Designing a minibinder against a Sulfuricurvum Fe-S oxidoreductase

The surface this binder covers is made of two helical stretches of the target and the loops beside them. One stretch offers small polar side chains, a lysine and a phenylalanine, while the other mixes phenylalanines with acidic residues. The target is an Fe-S oxidoreductase from an unclassified Sulfuricurvum, possibly just one domain of it, and the binder is a 68-residue minibinder. All structures and binding effects described here come from computation, and none has been measured in a laboratory.

Target sequence: MQTVIPATATTPKITIDKSRNFFSFEGESFPEDVKAFFDPIMSPIESHLRSLNDSQVTFEFFLTYFNSASTKVFFNLFTLLEDVSEFNLINVDWKFHAEDDTAEEFGREFQEDLSNVNFNFVAI

Starting binder sequence: SMSLRQIERILDLFILKAVEKARKGDKKAIENLRKRVSSFLSEFFGPETVKKILKEVEEEVEEELKEQ

Modelled complex:
């Protein structure tokens, strides 16, 4: 079953497909209350991922802007992905507009500490 | 190229990573931060500005670690 949280002016479109182990974050992220928006989303994702074994999981990111509070959310998510990669095959597709140096730099910096996550850069 | 605000956002991620690594006992966290920040900022600024910003970044990490 797929859940789609539609984008708003300040929050990304989020796709959650537990049956296919597919998750995506697209758009801009600067919610007024980052914890209130993201906690109900991230907690079930964490529970699902920690229940998996010998599974393939794909995360897709196409973020055109995100504030520093959202950066912490994504940093914690990538830490979780590294943790669960011990038991699963984790793929991350980091998509960015070809001329968006900032988005590319964020992706490269998120990737730096992920030794067992397949982190792919997709310039669009 | 990146604006000053965009550079600041990248630096915030560098700080976040260094603080977490230091809290987990990585004794090289501050030295690794210094190298990464210097390399990154050198793409945009001259050496005097890099040194000044680096000092501010290191002070922020030390401050964050004391707040625990």

The binder lays its first helix along this surface, with further contacts from its opening loop and second helix. Each step makes one edit to the best design so far and is compared with that design.

Is R36Y expected to be affinity-enhancing or affinity-reducing?

Prediction: Strongly reducing. R36, on the binder's second helix, forms salt bridges with the target's E105 and E109. With tyrosine there, the binder cannot be placed reliably, so its new contacts are unknown. Losing a positive charge beside these glutamates is a plausible cause, and the edit is dropped.

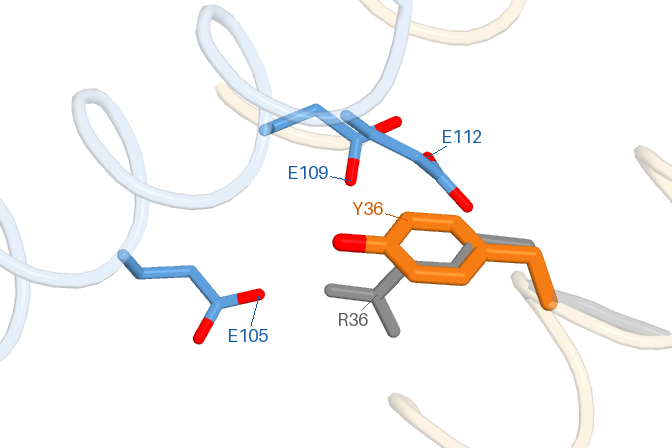
R36Y near target E105, E109 and E112, with the variant laid onto the earlier design's pose; in all close-ups the old side chain is gray, the new one orange and the target's residues blue. Only one of the repeated predictions is pictured each time, with dashes for its possible hydrogen bonds; the discussion ignores those that don't recur across predictions.

Does M2H make this a weaker binder of the target?

Prediction: Yes, weaker. M2, in the binder's opening loop, rests against the target's D101 and E105. Histidine keeps D101 but trades E105 for T102, which binder I10 now also touches. A rigid ring may follow this surface less well than a flexible, nonpolar methionine. M2 stays.

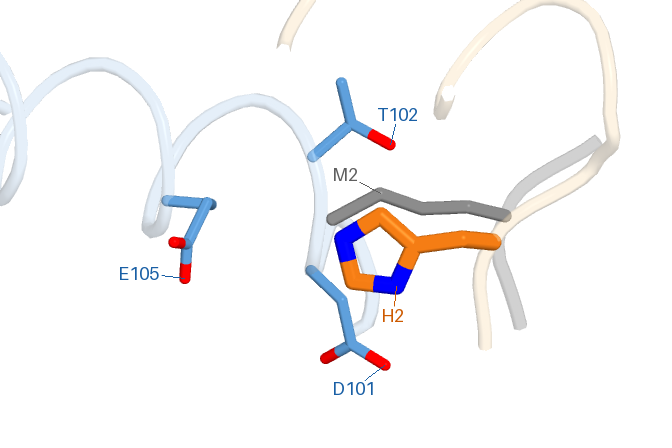
M2H with target D101, T102 and E105.

If the binder carried R36D, would its binding get stronger?

Prediction: No, it would weaken greatly. The arginine's salt bridges to target E105 and E109 disappear, and the binder settles in a different pose, where D36 lies against target N67 and S68 and hydrogen bonds to S68. Repulsion between the aspartate and the glutamates probably disfavors the original arrangement. The edit is set aside.

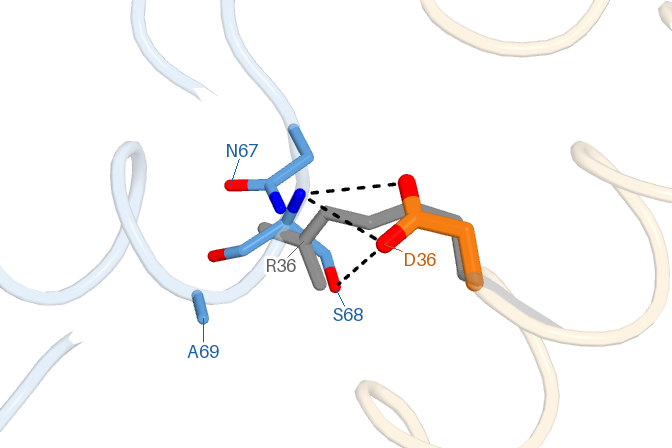
R36D with target N67, S68 and A69, the old binder laid onto the new pose.

Would I10G be expected to raise or lower binding?

Prediction: Lower it sharply, most likely. I10, on the binder's first helix, sits against the target's E105 and F106, and the glycine variant yields no dependable model of the complex. Glycine removes the nonpolar side chain and tends to destabilize helices, and either effect could be responsible. I10 is retained.

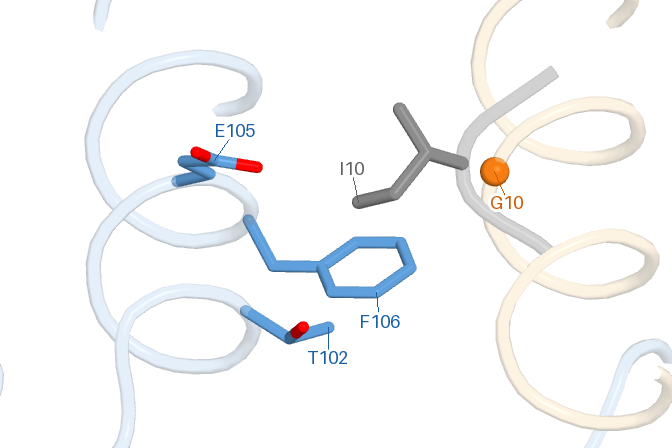
I10G with target T102, E105 and F106.

Is K17L expected to enhance or reduce affinity?

Prediction: Reduce it, by a wide margin. K17, on the binder's first helix, lies against target F75 and E109, hydrogen bonds to the E109 backbone, and forms salt bridges with E109, E112 and D113. Leucine still touches F75 and E109 and adds F110, but can make none of the polar bonds. Other contacts shift too, and binder D12 loses its hydrogen bond to target S68. Extra nonpolar contact apparently cannot replace the charged tip, so the lysine remains.

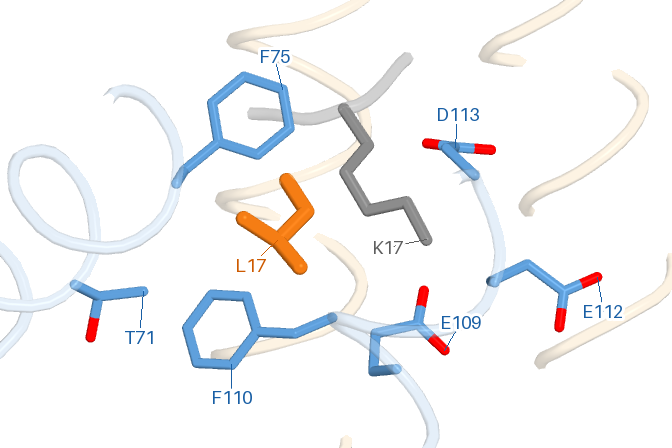
K17L with target T71, F75, E109, F110, E112 and D113.

Does F40V weaken the binder's hold on the target?

Prediction: Yes, it does. F40 reaches from the binder's second helix to the target's E105, whereas the shorter valine makes no lasting contact. Binder I10 and R36 also lose touch with E105, and M2 with target D101. The large ring may therefore help to position its neighbors, and it is kept.

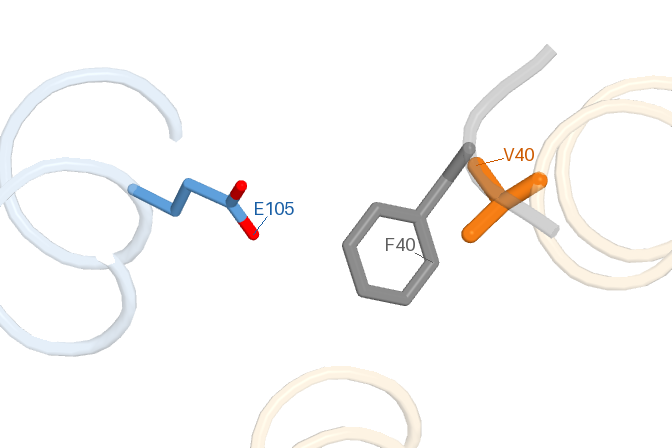
F40V with target E105.

With M2R, would the binder bind more strongly?

Prediction: No, more weakly. Arginine in the opening loop replaces methionine's close fit against target D101 and E105 with a salt bridge to E105. The charges match, but an ion pair at a probably exposed chain end may be worth less than the lost packing. As with histidine, the more polar residue is not adopted.

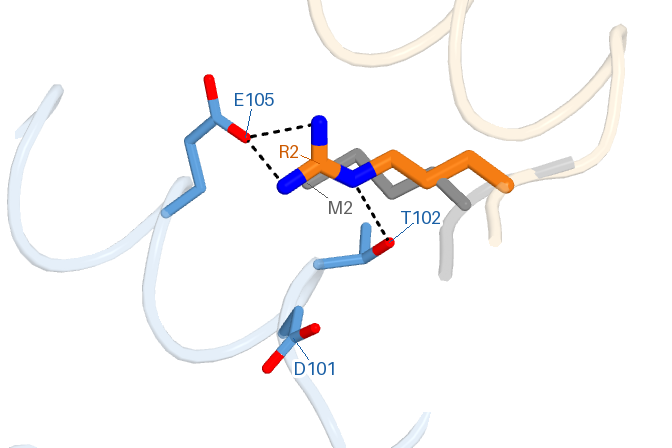
M2R with target D101, T102 and E105.

Relative to the best design so far, would D12S raise or lower binding?

Prediction: Lower it a great deal, most likely. D12, on the binder's first helix, rests against the target's S68 and hydrogen bonds to it. Serine only grazes S68, and binder R36 also loses its salt bridge to target E105. A short hydroxyl seems a poor substitute for the carboxylate's reach and strength as an acceptor. D12 stays.

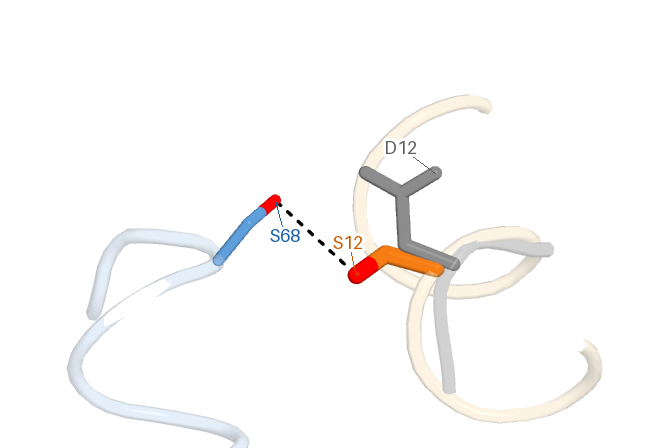
D12S with target S68.

Should L16Q be affinity-enhancing or affinity-reducing?

Prediction: Markedly reducing. L16, on the binder's first helix, nestles against the target's K72 and F75. Glutamine keeps K72 and gains a hydrogen bond to the backbone of target S68, but leaves F75, while binder M2 loses target E105. The new bond seems not to repay the loss of nonpolar cover on the aromatic ring, and the edit is discarded.

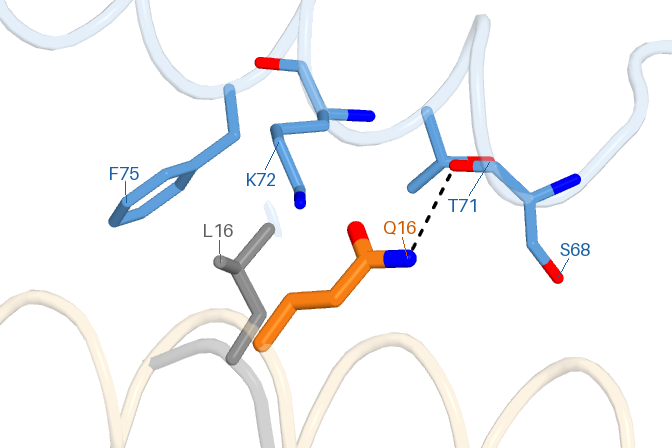
L16Q with target S68, T71, K72 and F75.

Does E43R make this a weaker binder?

Prediction: No, a stronger one. E43, on the binder's second helix, has no lasting contact with the target, while arginine reaches target E105 and forms a salt bridge. Binder R36 gives up E105 and lies against target E112, as binder K17 loses its bridge to E112 and M2 its contact with target D101. Replacing a negative charge with a positive one near this acidic helix probably outweighs those losses. E43R is carried forward into the best design so far.

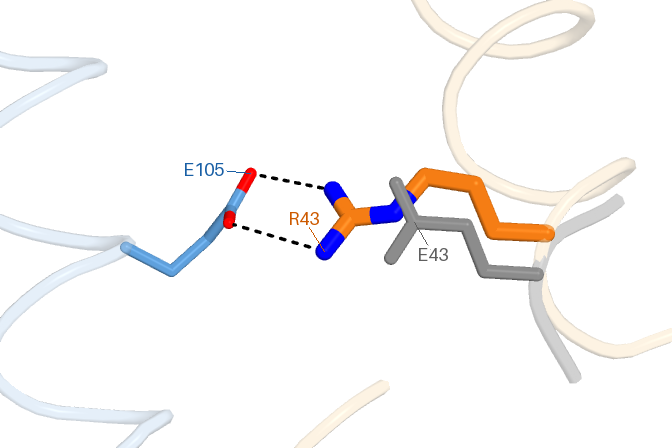
E43R with target E105.

If the binder carried L13N, would binding strengthen?

Prediction: No, it would weaken severely. L13, midway along the binder's first helix, fits among the target's T71, F106, E109 and F110. The asparagine variant has no trustworthy placement on the target. Its polar amide is presumably ill suited to a spot lined by phenylalanines, and the leucine is kept.

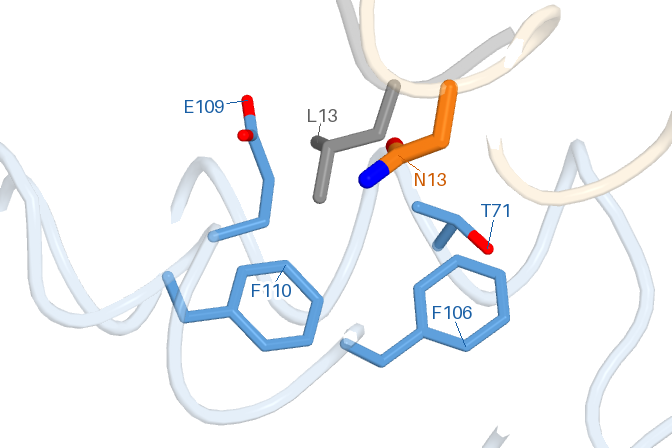
L13N with target T71, F106, E109 and F110.

Would L13Q be expected to raise or lower binding?

Prediction: Lower it steeply, most likely. Glutamine is longer than asparagine, yet the binder's position is again too uncertain to say what replaces leucine's contacts with target T71, F106, E109 and F110. This suggests that extra reach does not make an amide acceptable here. The edit is not kept.

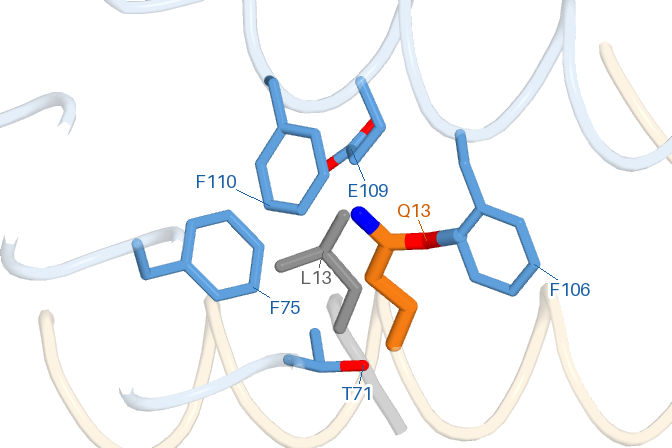
L13Q with target T71, F75, F106, E109 and F110.

Is S1Q expected to be affinity-enhancing or affinity-reducing?

Prediction: Neither. In the best design so far, S1 at the start of the binder's opening loop hydrogen bonds through its backbone to target D101. Glutamine merely brushes D101. A bond at the mobile tip of a chain may contribute little, and with nothing gained, serine stays.

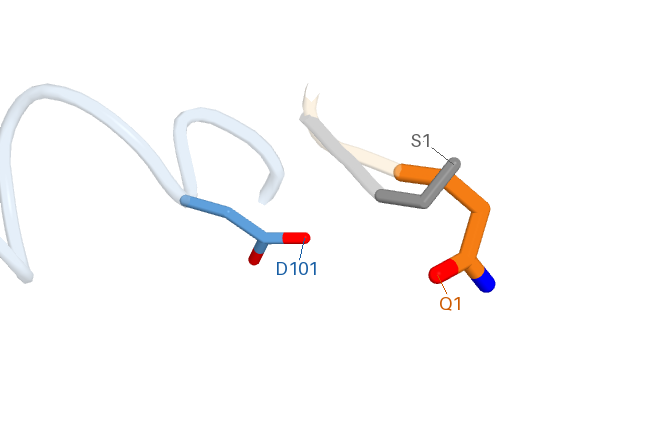
S1Q with target D101.

Does L13A make the binder hold its target more weakly?

Prediction: Yes, far more weakly. Alanine keeps only target F106, losing T71, E109 and F110. Binder D12 loses its hydrogen bond to target S68, E20 trades target F75 for a salt bridge with K72, and M2 regains target D101. Taken with the amide variants, this suggests that position 13 needs bulk as well as nonpolar character. L13 remains.

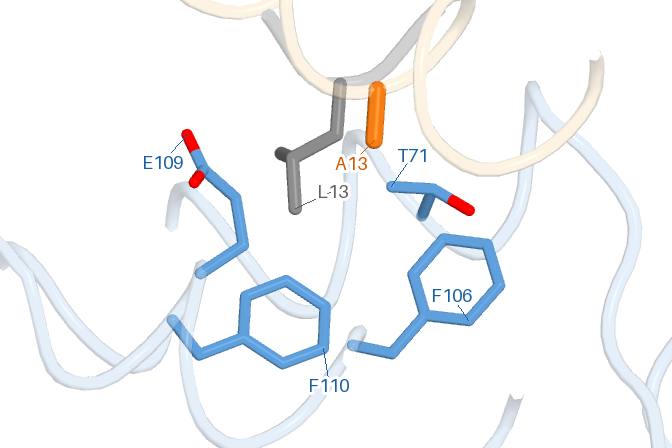
L13A with target T71, F106, E109 and F110.

If the binder carried R9V, would its binding get stronger?

Prediction: No, it would stay about the same. R9, on the binder's first helix, lies along target Y65 and F106 and hydrogen bonds to the backbone of F66. Valine touches target N67 and F106 instead. Among other shifts, binder Q6 loses its hydrogen bond to target T102, while K17 regains its salt bridge to target E112. Gains and losses may roughly cancel, and the arginine is left in place.

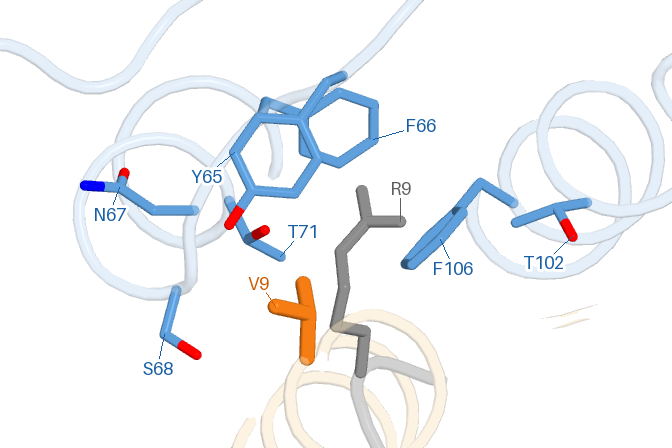
R9V with target Y65, F66, N67, S68, T71, T102 and F106.

Relative to the best design so far, would R36K raise or lower binding?

Prediction: Raise it, most likely. With R43 present, binder R36 forms salt bridges to target E109 and E112 and leans on E112. Lysine keeps both bridges and leans on E109 instead. Binder K17 recovers its bridge to E112, and M2 and D12 settle against target D101 and S68, respectively. Unlike tyrosine or aspartate, lysine preserves the positive charge, and its slimmer tip may leave more room for K17. R36K joins E43R in the best design so far.

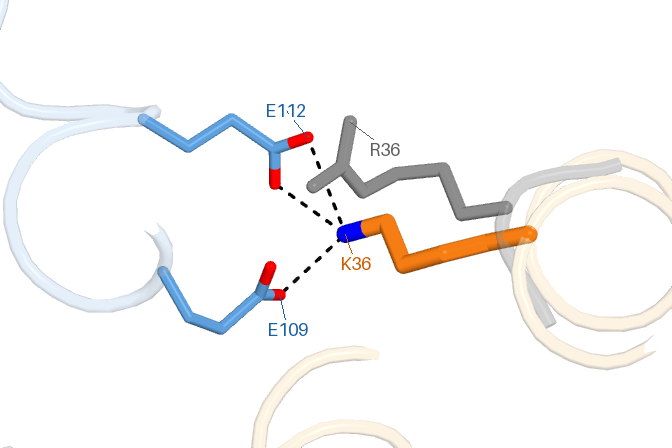
R36K with target E109 and E112.

Is D12M expected to enhance or reduce affinity?

Prediction: Reduce it. Binder D12 hydrogen bonds to target S68 and sits close against it, whereas methionine makes only glancing contact. Serine and methionine differ in size and polarity, yet both lose this bond, which points to the carboxylate as the useful feature. The aspartate is retained.

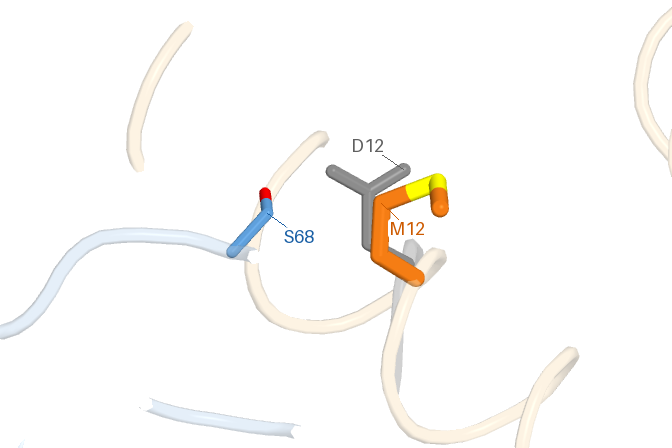
D12M with target S68.

Does R9A make this a weaker binder of the target?

Prediction: Yes, much weaker. Alanine keeps target F106 but loses Y65 and the hydrogen bond to the F66 backbone. Binder M2 leaves target D101 and E105, and Q6 loses its bond to T102, although L13 gains target F75. Valine gave up the same arginine contacts at little predicted cost, albeit before R36K, so alanine's lack of bulk is the likelier problem. R9 stays.

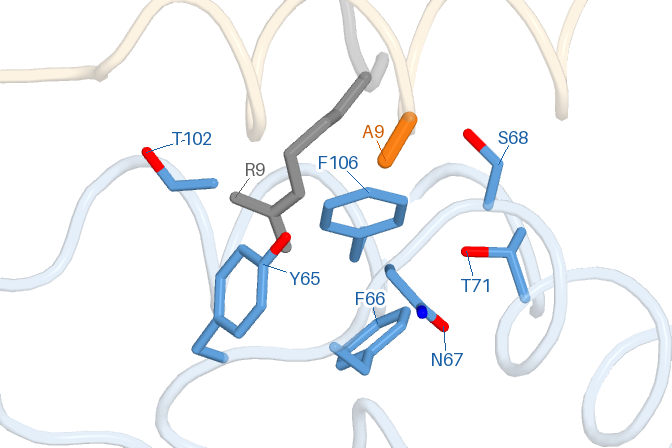
R9A with target Y65, F66, N67, S68, T71, T102 and F106.

With E20Q, would binding to the target get stronger?

Prediction: No, it would hardly change. E20, on the binder's first helix, rests against the target's F75, and glutamine does the same. The contact seems to depend on the shape the two share more than on charge. The edit is not carried forward.

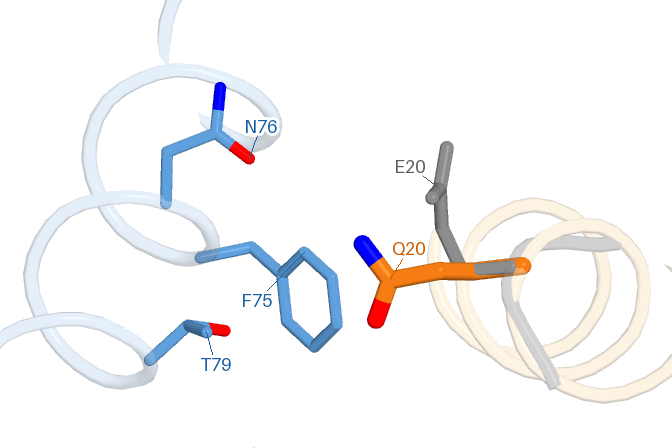
E20Q with target F75, N76 and T79.

The best design overall carries R36K+E43R. It is predicted to bind far better than the starting design, and its interface is modelled with confidence.

Final binder sequence: SMSLRQIERILDLFILKAVEKARKGDKKAIENLRKKVSSFLSRFFGPETVKKILKEVEEEVEEELKEQ

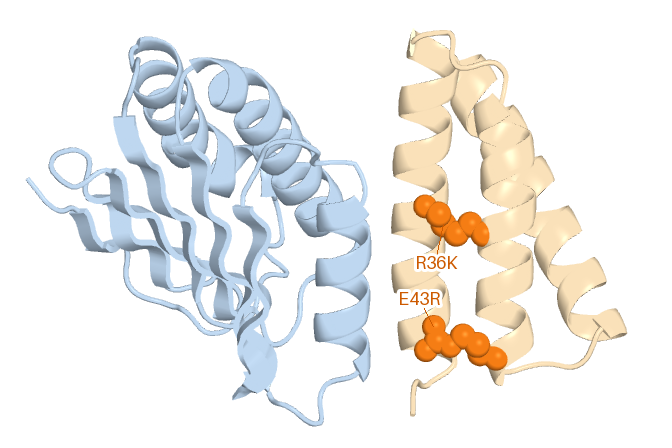
The whole final complex, with the target pale blue, the binder pale orange and the side chains that differ from the start as orange spheres.

What does this target want from a binder?

The predictions favor a first helix that covers the target's aromatic patch with substantial nonpolar side chains: binder I10 against target F106, L13 among T71, F106 and F110, and L16 against K72 and F75. Binder F40 and M2 add packing around target E105. Position 9 appears to need some bulk, from arginine or valine, and position 12 favors an aspartate that hydrogen bonds to target S68.

Along the target's acidic edge, the predictions favor positive charges: binder K17 toward E109, E112 and D113, K36 toward E109 and E112, and R43 toward E105. Placement matters, since arginine at position 2 gains a salt bridge yet lowers predicted binding. Positions 1 and 20 tolerate glutamine. The changes to avoid are shrinking the nonpolar contacts or making them polar, cutting position 9 down to alanine, giving up the carboxylate at 12, and removing or reversing the positive charges that face the acidic edge.